# Designing a minibinder against an Alistipes DUF1573 domain-containing protein

The target was a DUF1573 domain-containing protein from Alistipes.

Target sequence: MDRDSISNQYREHAITWFESNTAPLYTYLNAELLQSDTTKTAKIEFDTKMVDFGEISIKAPNKKVIKYSNTGNAPLVIVSALTSCSCIKVTWEQKPLLTGQVGEICITYNGSEENLGAFNRSIILITNATKRNEILTAKGQATL

Starting binder sequence: QSLFDLFKELIQFIKKLQKKDPKLAKKLFMHLIAMLDQMAEEMEEEEEEDEETKRIKKFFEEMNDELIKELKKKGLMSPEMARIFKRFFNMAMQ

In silico complex, binder last:
Amino acid sequence: MDRDSISNQYREHAITWFESNTAPLYTYLNAELLQSDTTKTAKIEFDTKMVDFGEISIKAPNKKVIKYSNTGNAPLVIVSALTSCSCIKVTWEQKPLLTGQVGEICITYNGSEENLGAFNRSIILITNATKRNEILTAKGQATL
Amino acid sequence: QSLFDLFKELIQFIKKLQKKDPKLAKKLFMHLIAMLDQMAEEMEEEEEEDEETKRIKKFFEEMNDELIKELKKKGLMSPEMARIFKRFFNMAMQ
């Protein structure tokens, strides 16, 4: 069975269902932008893919910023960010980033006394760029 | 049971979950979409995986296990559905 055909079938089904039930506008725009013109692609470039918080106190605000740019020729959308720990919160500007524009991804560490010590957490950033999944890393040492 | 059949069962489960825990339902849905995107990307590559791809696959494995654990802890997932999740991951990510 052709894996390309399987992947496209699942994606179209999932997107159609999600858009008809719960989809936010940005997910809808992403589907339209990618499907209408294959000669135009978004491309994401990061100033860094790893942020090191160093030694931080869980009692203080702990934020780091990753800057990214759209080096492609179609609007860039960050669709979602996946983390395996509630200790990491990721935020970004929801509007599409036009060619040549720079955006910011804010990574916040919200540790607790139960999560003291070294941390090294991965974040999967889902975009509409050709390589849809990007991995980012947040590390540091949490103290009281 | 085909990969598409497993996907359909997972989508039906997410629909039911959305009524009880919409944040978790969205997280699970995005996890499935990200796995499908990864599978499509690998089907377009003919060479061995680079280190970034290996890290992404390991993340999806860990995420799959953590989501199943969280859902079971909240009483929202049966052992049968957990097996369907694991089978889907194995078939999609090899």

All structures and outcomes here are computed predictions, untested in the laboratory.

## 1. K27L+M30S

Carrying K27L+M30S, the binder was predicted to interact far more weakly than the starting design. In binder helix 2, Lys27 had hydrogen-bonded to the backbone of target Thr83, and Met30 had rested against target Ser80 and Ile126. Leucine cannot donate that bond and serine offers little nonpolar surface, so either loss could have mattered. The variant could not be placed reliably on the target.

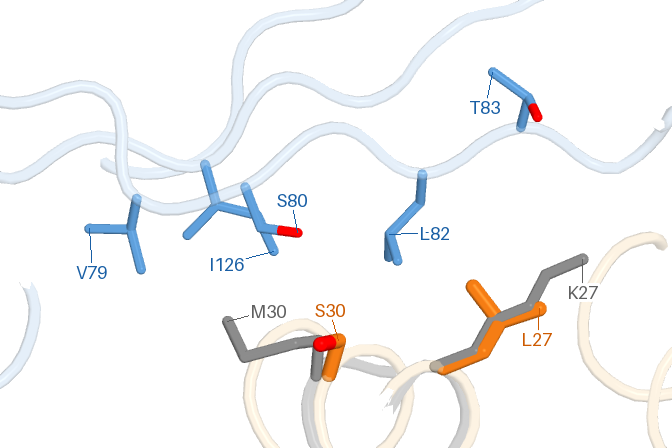
K27L+M30S laid onto the earlier pose near target Ser80, Thr83 and Ile126, with old side chains gray, new ones orange and target residues blue. Here and below, any dashes link polar atoms that lie close in one sampled model; the discussion ignores those that don't recur across predictions.

## 2. K26R+E44A

The complex bearing K26R+E44A was predicted to be tighter than the starting one. In binder helix 2, Lys26 had made no lasting contact, whereas arginine lay against target Phe18, a ring suited to its flat guanidinium group. Ala44 made no contact but removed a negative charge from beside target Asp4. Either replacement could have helped, and this became the best design so far.

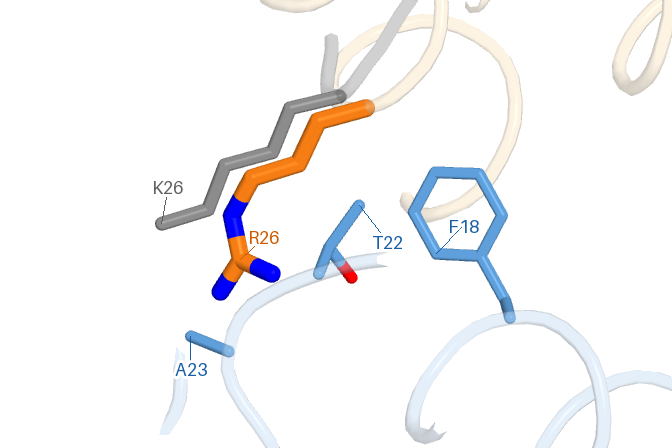
K26R near target Phe18, Thr22 and Ala23.

## 3. I14L+F29V

The I14L+F29V variant lost much of its predicted strength against the best design so far. Binder Ile14, in helix 1, had touched target Trp17, while leucine only grazed Phe18. Binder Phe29, in helix 2, had spanned target Ala14 and Phe18, but valine kept only Phe18. The binder shifted, perhaps because this hydrophobic patch was less well filled.

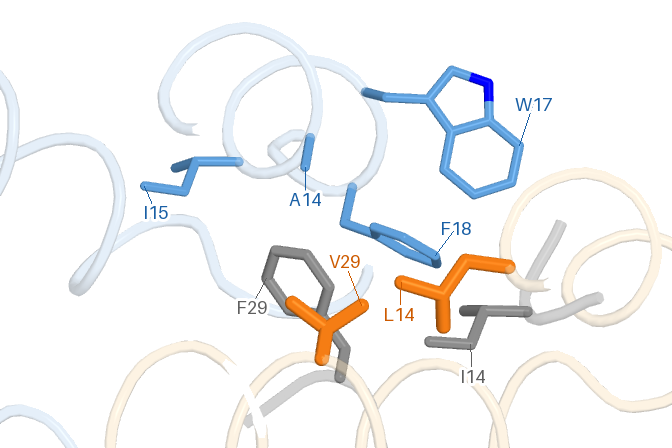
I14L+F29V beside target Ala14, Trp17 and Phe18.

## 4. A34L+I56L

The modelled grip of the A34L+I56L variant loosened sharply. Binder Ala34 had sat against target Ile126, its backbone hydrogen-bonded to Asn133; leucine only brushed these residues. In binder helix 3, Leu56 kept target Ile135 but lost Ile124. The pose moved and binder Asp37 lost its salt bridge to target Arg132, suggesting that the larger side chain at 34 might have wedged the surfaces apart.

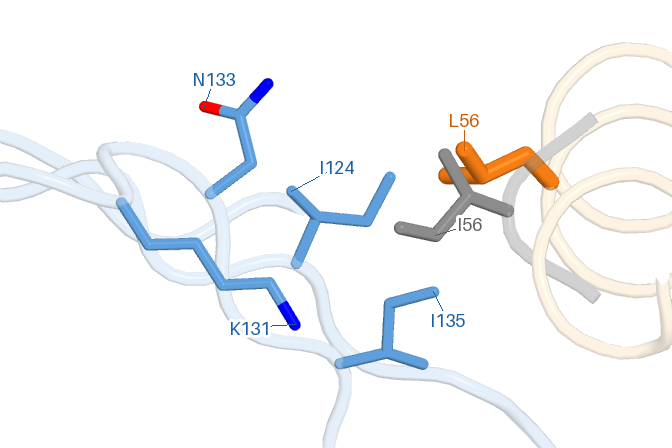
I56L near target Ile124 and Ile135.

## 5. F4Y+F59V

With F4Y+F59V, the binder formed a weaker predicted interaction than the best design so far. Binder Tyr4, in helix 1, kept target Tyr10 and exchanged Ile6 for Gln9. In binder helix 3, Phe59 had covered target Leu82, Thr83, Ser122 and Ile124, whereas valine reached only Ser122 and Ile124. That shorter reach seemed the likelier cause.

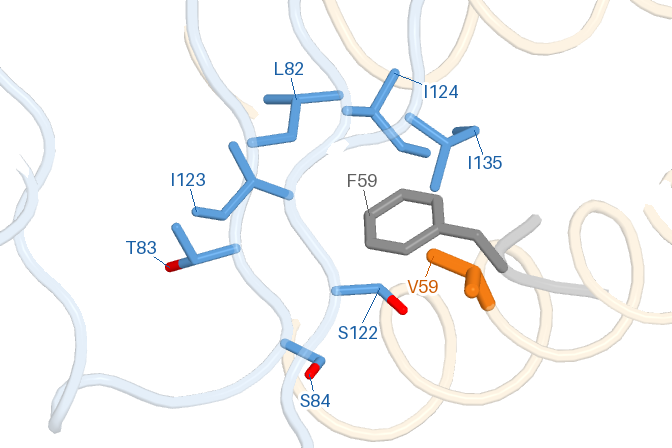
F59V facing target Leu82, Thr83, Ser122 and Ile124.

## 6. F7Y+M30F

The complex bearing F7Y+M30F was likely about as tight as the best design so far. Binder Tyr7, in helix 1, kept target Tyr10, reached His13 and hydrogen-bonded to the backbone of Tyr10 and Ala14. Binder Phe30 retained methionine's contacts with target Val79, Ser80 and Ile126 and added Pro24 and Tyr28. The extra contacts brought no predicted gain, and neither replacement was kept.

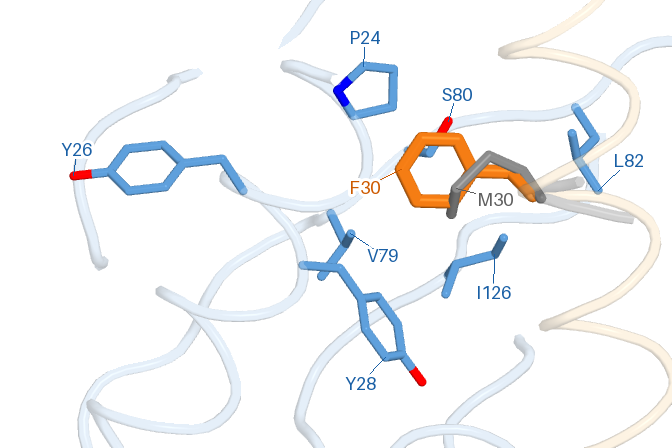
M30F among target Pro24, Tyr28, Val79, Ser80 and Ile126.

## 7. I11F+M43E

The interaction made by the I11F+M43E variant gained predicted strength. In binder helix 1, Ile11 had only skimmed target Tyr10, but phenylalanine lay across Tyr10, Ala14 and Trp17 along one face of a target helix. At binder position 43, glutamate gave up methionine's contact with target Arg3 and made none of its own. The ring was the more plausible contributor, and both replacements joined K26R+E44A in the best design so far.

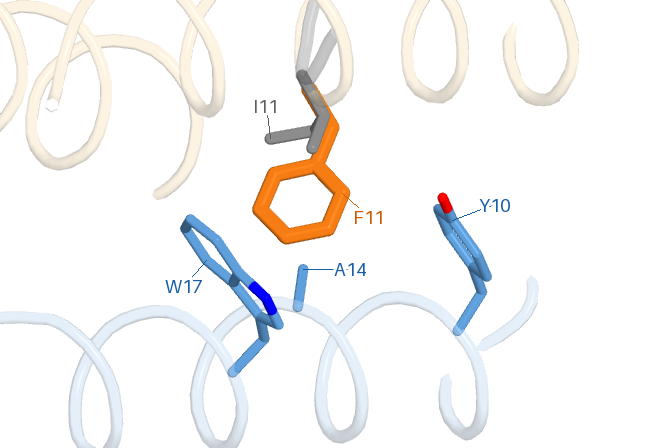
I11F beside target Tyr10, Ala14 and Trp17.

## 8. F4G+M63Y

The computed grip of the F4G+M63Y variant neither tightened nor loosened appreciably. Binder Gly4 lost the phenylalanine's contact with target Tyr10 and only grazed Ile6. In binder helix 3, Tyr63 kept methionine's contacts with target Leu82 and Thr83, though not Ser84. Both positions may have been tolerant, or a gain may have offset a loss. Neither replacement was carried forward.

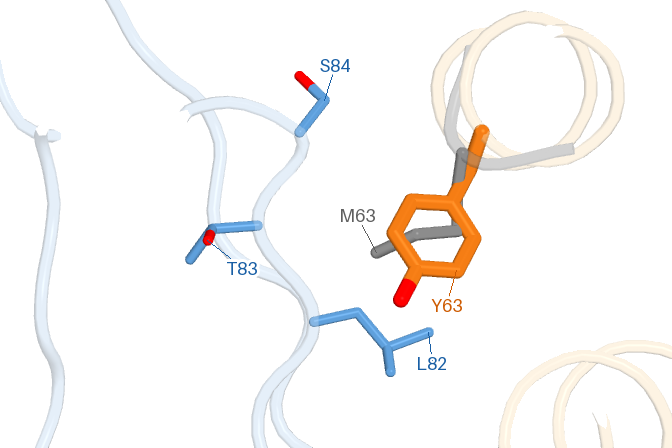
M63Y near target Leu82, Thr83 and Ser84.

## 9. F29G+F60L

Carrying F29G+F60L, the binder was expected to bind far more weakly than the best design so far. Binder Phe29 had covered target Ala14, Ile15 and Phe18; glycine, which also tends to destabilize helices, touched none of them. Binder position 60, in helix 3, stayed marginal, brushing target Leu82 instead of Asn133. The pose shifted, as it had with Val29, consistent with an anchoring role for Phe29.

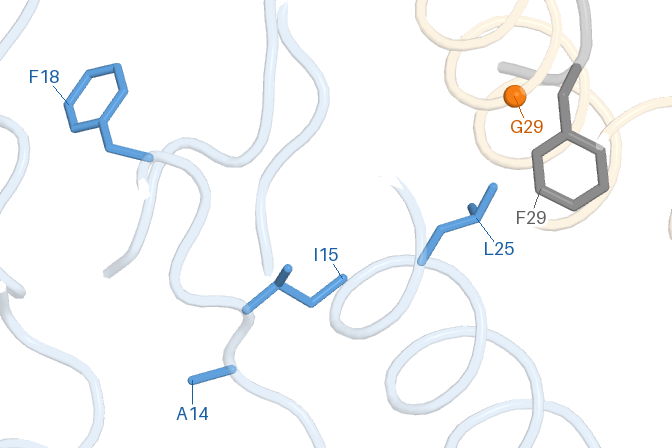
F29G opposite target Ala14, Ile15 and Phe18.

## 10. A40V+F59I

The complex bearing A40V+F59I was predicted to be much looser. In binder helix 2, Ala40 had stayed clear of the target, and valine only grazed target Ser7. Binder Ile59, like valine before it, held target Ser122 and Ile124 but lost Leu82 and Thr83. Binder Glu52 also lost its salt bridge to target Lys49. A branched aliphatic side chain apparently could not span the ring's site, though Val40 may have added to the cost.

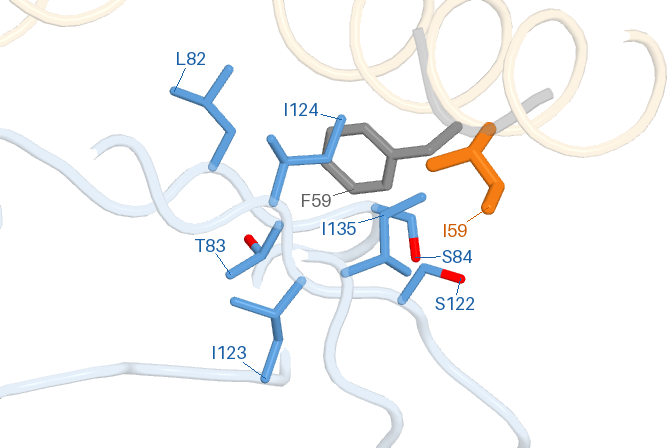
F59I facing target Leu82, Thr83, Ser122 and Ile124.

## 11. F59Y+F60H

The F59Y+F60H variant lost a great deal of predicted strength. Binder Tyr59 kept the phenylalanine's contacts, added target Ser84 and hydrogen-bonded to the backbone of Leu82 and Thr83. Binder His60 remained only loosely near target Asn133, while binder Gln38 lost its hydrogen bond to that residue. These contacts did not explain so large a drop. Burying the hydroxyl may have been costly, or Phe60 may have supported the binder's own fold.

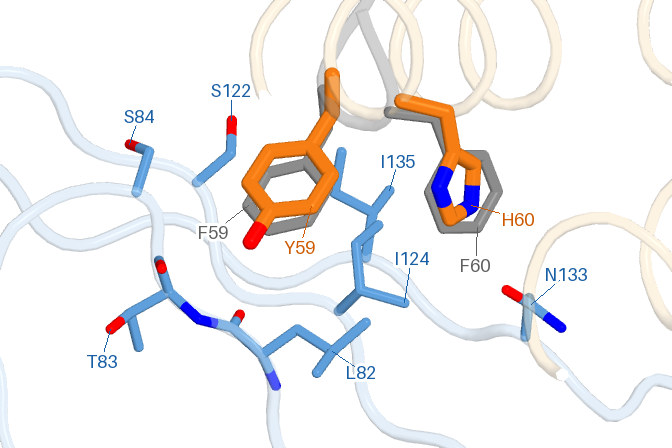
F59Y+F60H near target Leu82, Thr83, Ser84, Ile124 and Asn133.

## 12. K27Y+I33V

The modelled grip of the K27Y+I33V variant loosened greatly. Binder Lys27 had only light contact with target Leu82 and Thr83, while tyrosine rested on Leu82 and hydrogen-bonded to the Thr83 backbone. Further along binder helix 2, Ile33 had pressed against target Arg11 and Ile15, but valine merely brushed Ile15. The missing methyl group may have left a gap, although the tyrosine could not be cleared of blame.

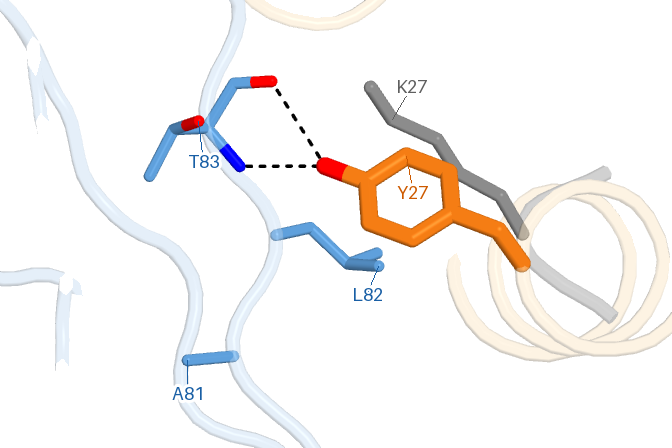
K27Y beside target Ala81, Leu82 and Thr83.

## 13. A34L+M63W

With A34L+M63W, the binder formed a far weaker predicted interaction than the best design so far. No dependable pose emerged to compare with binder Ala34's fit against target Ile126 and Asn133, or binder Met63's against target Leu82, Thr83 and Ser84. Leu34 had now accompanied two large losses, pointing to crowding there and leaving tryptophan's own effect unknown.

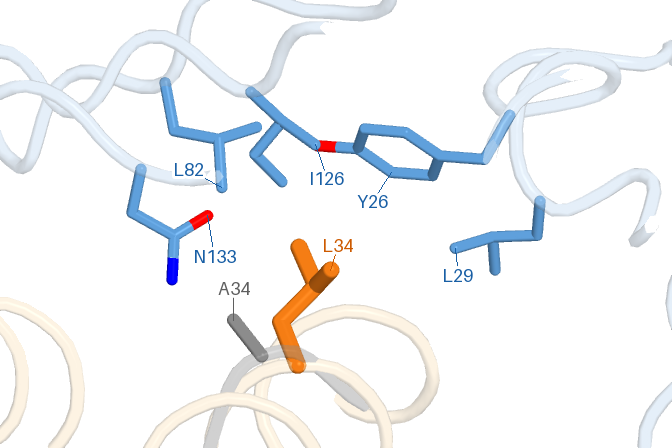
A34L near target Leu82, Ile126 and Asn133.

## 14. R26K+M63A

The complex bearing R26K+M63A was likely much looser than the best design so far. Binder Lys26 still touched target Phe18, as arginine had. Binder Ala63 kept only target Ser84, giving up Leu82 and Thr83, which both methionine and tyrosine had reached. That uncovered surface probably mattered, though the return to lysine could have contributed.

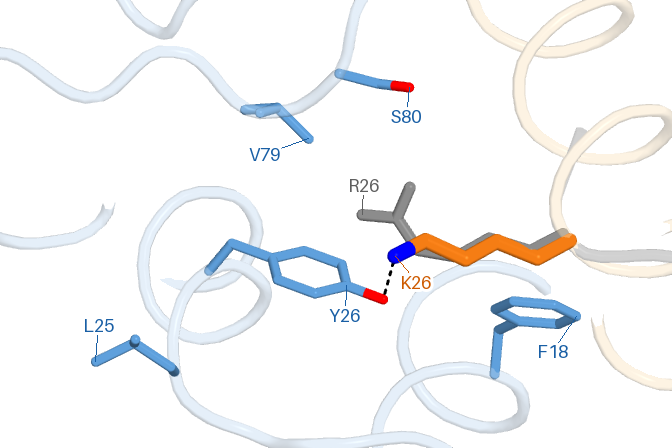
R26K near target Phe18, Leu25 and Tyr26.

## 15. F11L+E43M

The interaction made by the F11L+E43M variant lost predicted strength. Binder Leu11 only skimmed target His13, leaving the phenylalanine's place on Tyr10, Ala14 and Trp17. Binder Met43 reached target Asp2 and Arg3, which glutamate had not, but binder Arg26 lost target Phe18. The regained contacts apparently did not make up for the missing ring.

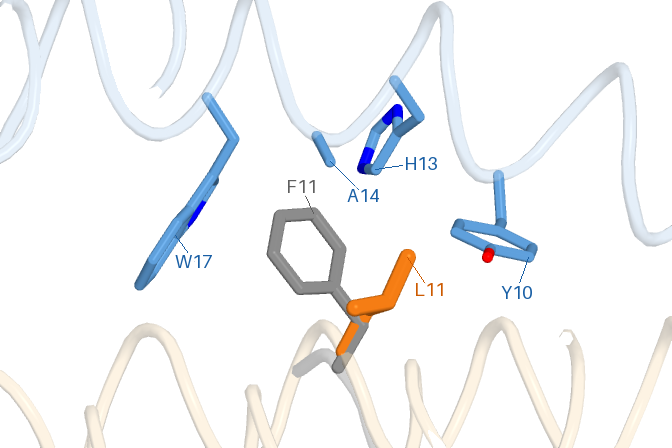
F11L beside target Tyr10, His13, Ala14 and Trp17.

## 16. A40D+R55F

The computed grip of the A40D+R55F variant loosened markedly. Binder Asp40 gained a salt bridge to target Arg11 where alanine had made no contact. In binder helix 3, Arg55 had lain against target Ile135 and hydrogen-bonded to Thr137; phenylalanine, unable to make that bond, met Asn120 and Ser122 instead. Binder Ala34, Gln38 and Glu52 also lost contacts, so the new ion pair seemed to come with wider disruption.

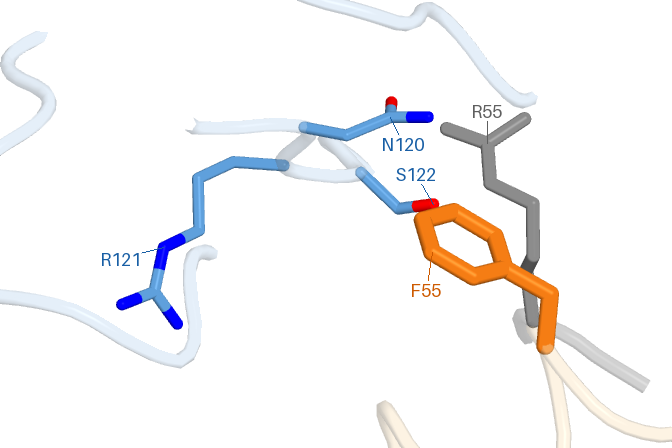
R55F near target Asn120, Arg121 and Ser122, with the old binder laid onto the new pose.

## 17. F11L+R26K

Carrying F11L+R26K, the binder was predicted to bind more weakly than the best design so far. Binder Leu11 again traded target Tyr10, Ala14 and Trp17 for His13, and binder Lys26 left target Phe18 to graze Pro24. Leu11 had now accompanied a decline with two different partners, supporting an aromatic ring at 11 without isolating its effect.

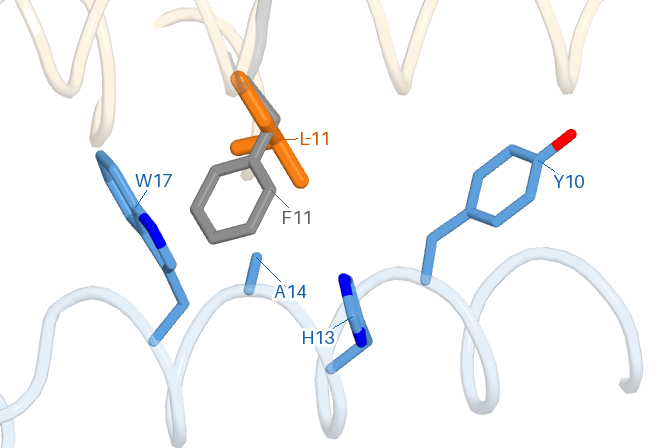
F11L near target Tyr10, His13, Ala14 and Trp17.

## 18. M30I+F60D

The complex bearing M30I+F60D was predicted to be far looser. Binder Ile30 kept target Ser80 but exchanged Ile126, which methionine and phenylalanine had both reached, for Leu82. Binder Asp60 lost the ring's faint contact with target Asn133, and binder Ala34 lost its backbone hydrogen bond to that residue. Poorer reach at 30 could have been responsible, as could a charge disturbing the binder's packing at 60.

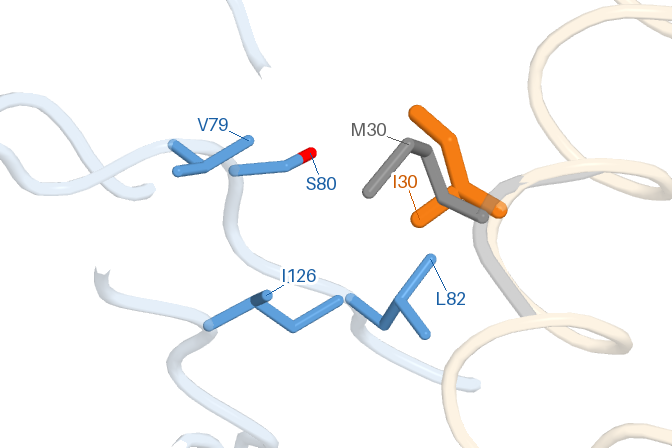
M30I among target Val79, Ser80, Leu82 and Ile126.

## The final design and what this target wants

The best design overall was design 7, carrying I11F+K26R+M43E+E44A. It had a confidently modelled interface and was predicted to bind far better than the start.

Final binder sequence: QSLFDLFKELFQFIKKLQKKDPKLARKLFMHLIAMLDQMAEEEAEEEEEDEETKRIKKFFEEMNDELIKELKKKGLMSPEMARIFKRFFNMAMQ

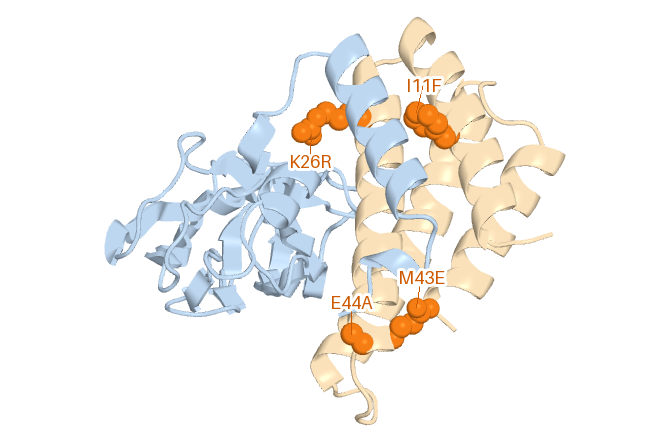
The whole final complex, with the target pale blue, the binder pale orange and side chains that differ from the start as orange spheres.

Because replacements came in pairs, the preferences at single positions remained inferences. Against the target helix bearing Tyr10, Ala14, Ile15, Trp17 and Phe18, the predictions favored large nonpolar side chains: phenylalanine at binder positions 11 and 29 and isoleucine at 33, with Arg26 alongside target Phe18. They also favored the design that removed binder Glu44 from beside target Asp4.

Against the target strands bearing Leu82, Ile124, Ile126 and Ile135, the predictions favored a small alanine at binder position 34, isoleucine at 56 and phenylalanine at 59. Long or aromatic side chains suited binder positions 30 (methionine or phenylalanine) and 63 (methionine or tyrosine). The favored polar contacts joined binder Asp37 to target Arg11 and Arg132, binder Gln38 to target Asn133, binder Glu52 to target Lys49 and Lys131, and binder Arg55 to target Thr137.

The predictions argued against shrinking the hydrophobic anchors or enlarging binder Ala34. They also gave reason to leave binder Lys27, Ala40 and Phe60 alone, since every design that changed them fared far worse despite their sparse target contacts. An added hydrogen bond or salt bridge was no guarantee of gain; the favored design covered the nonpolar patches while keeping its existing polar network.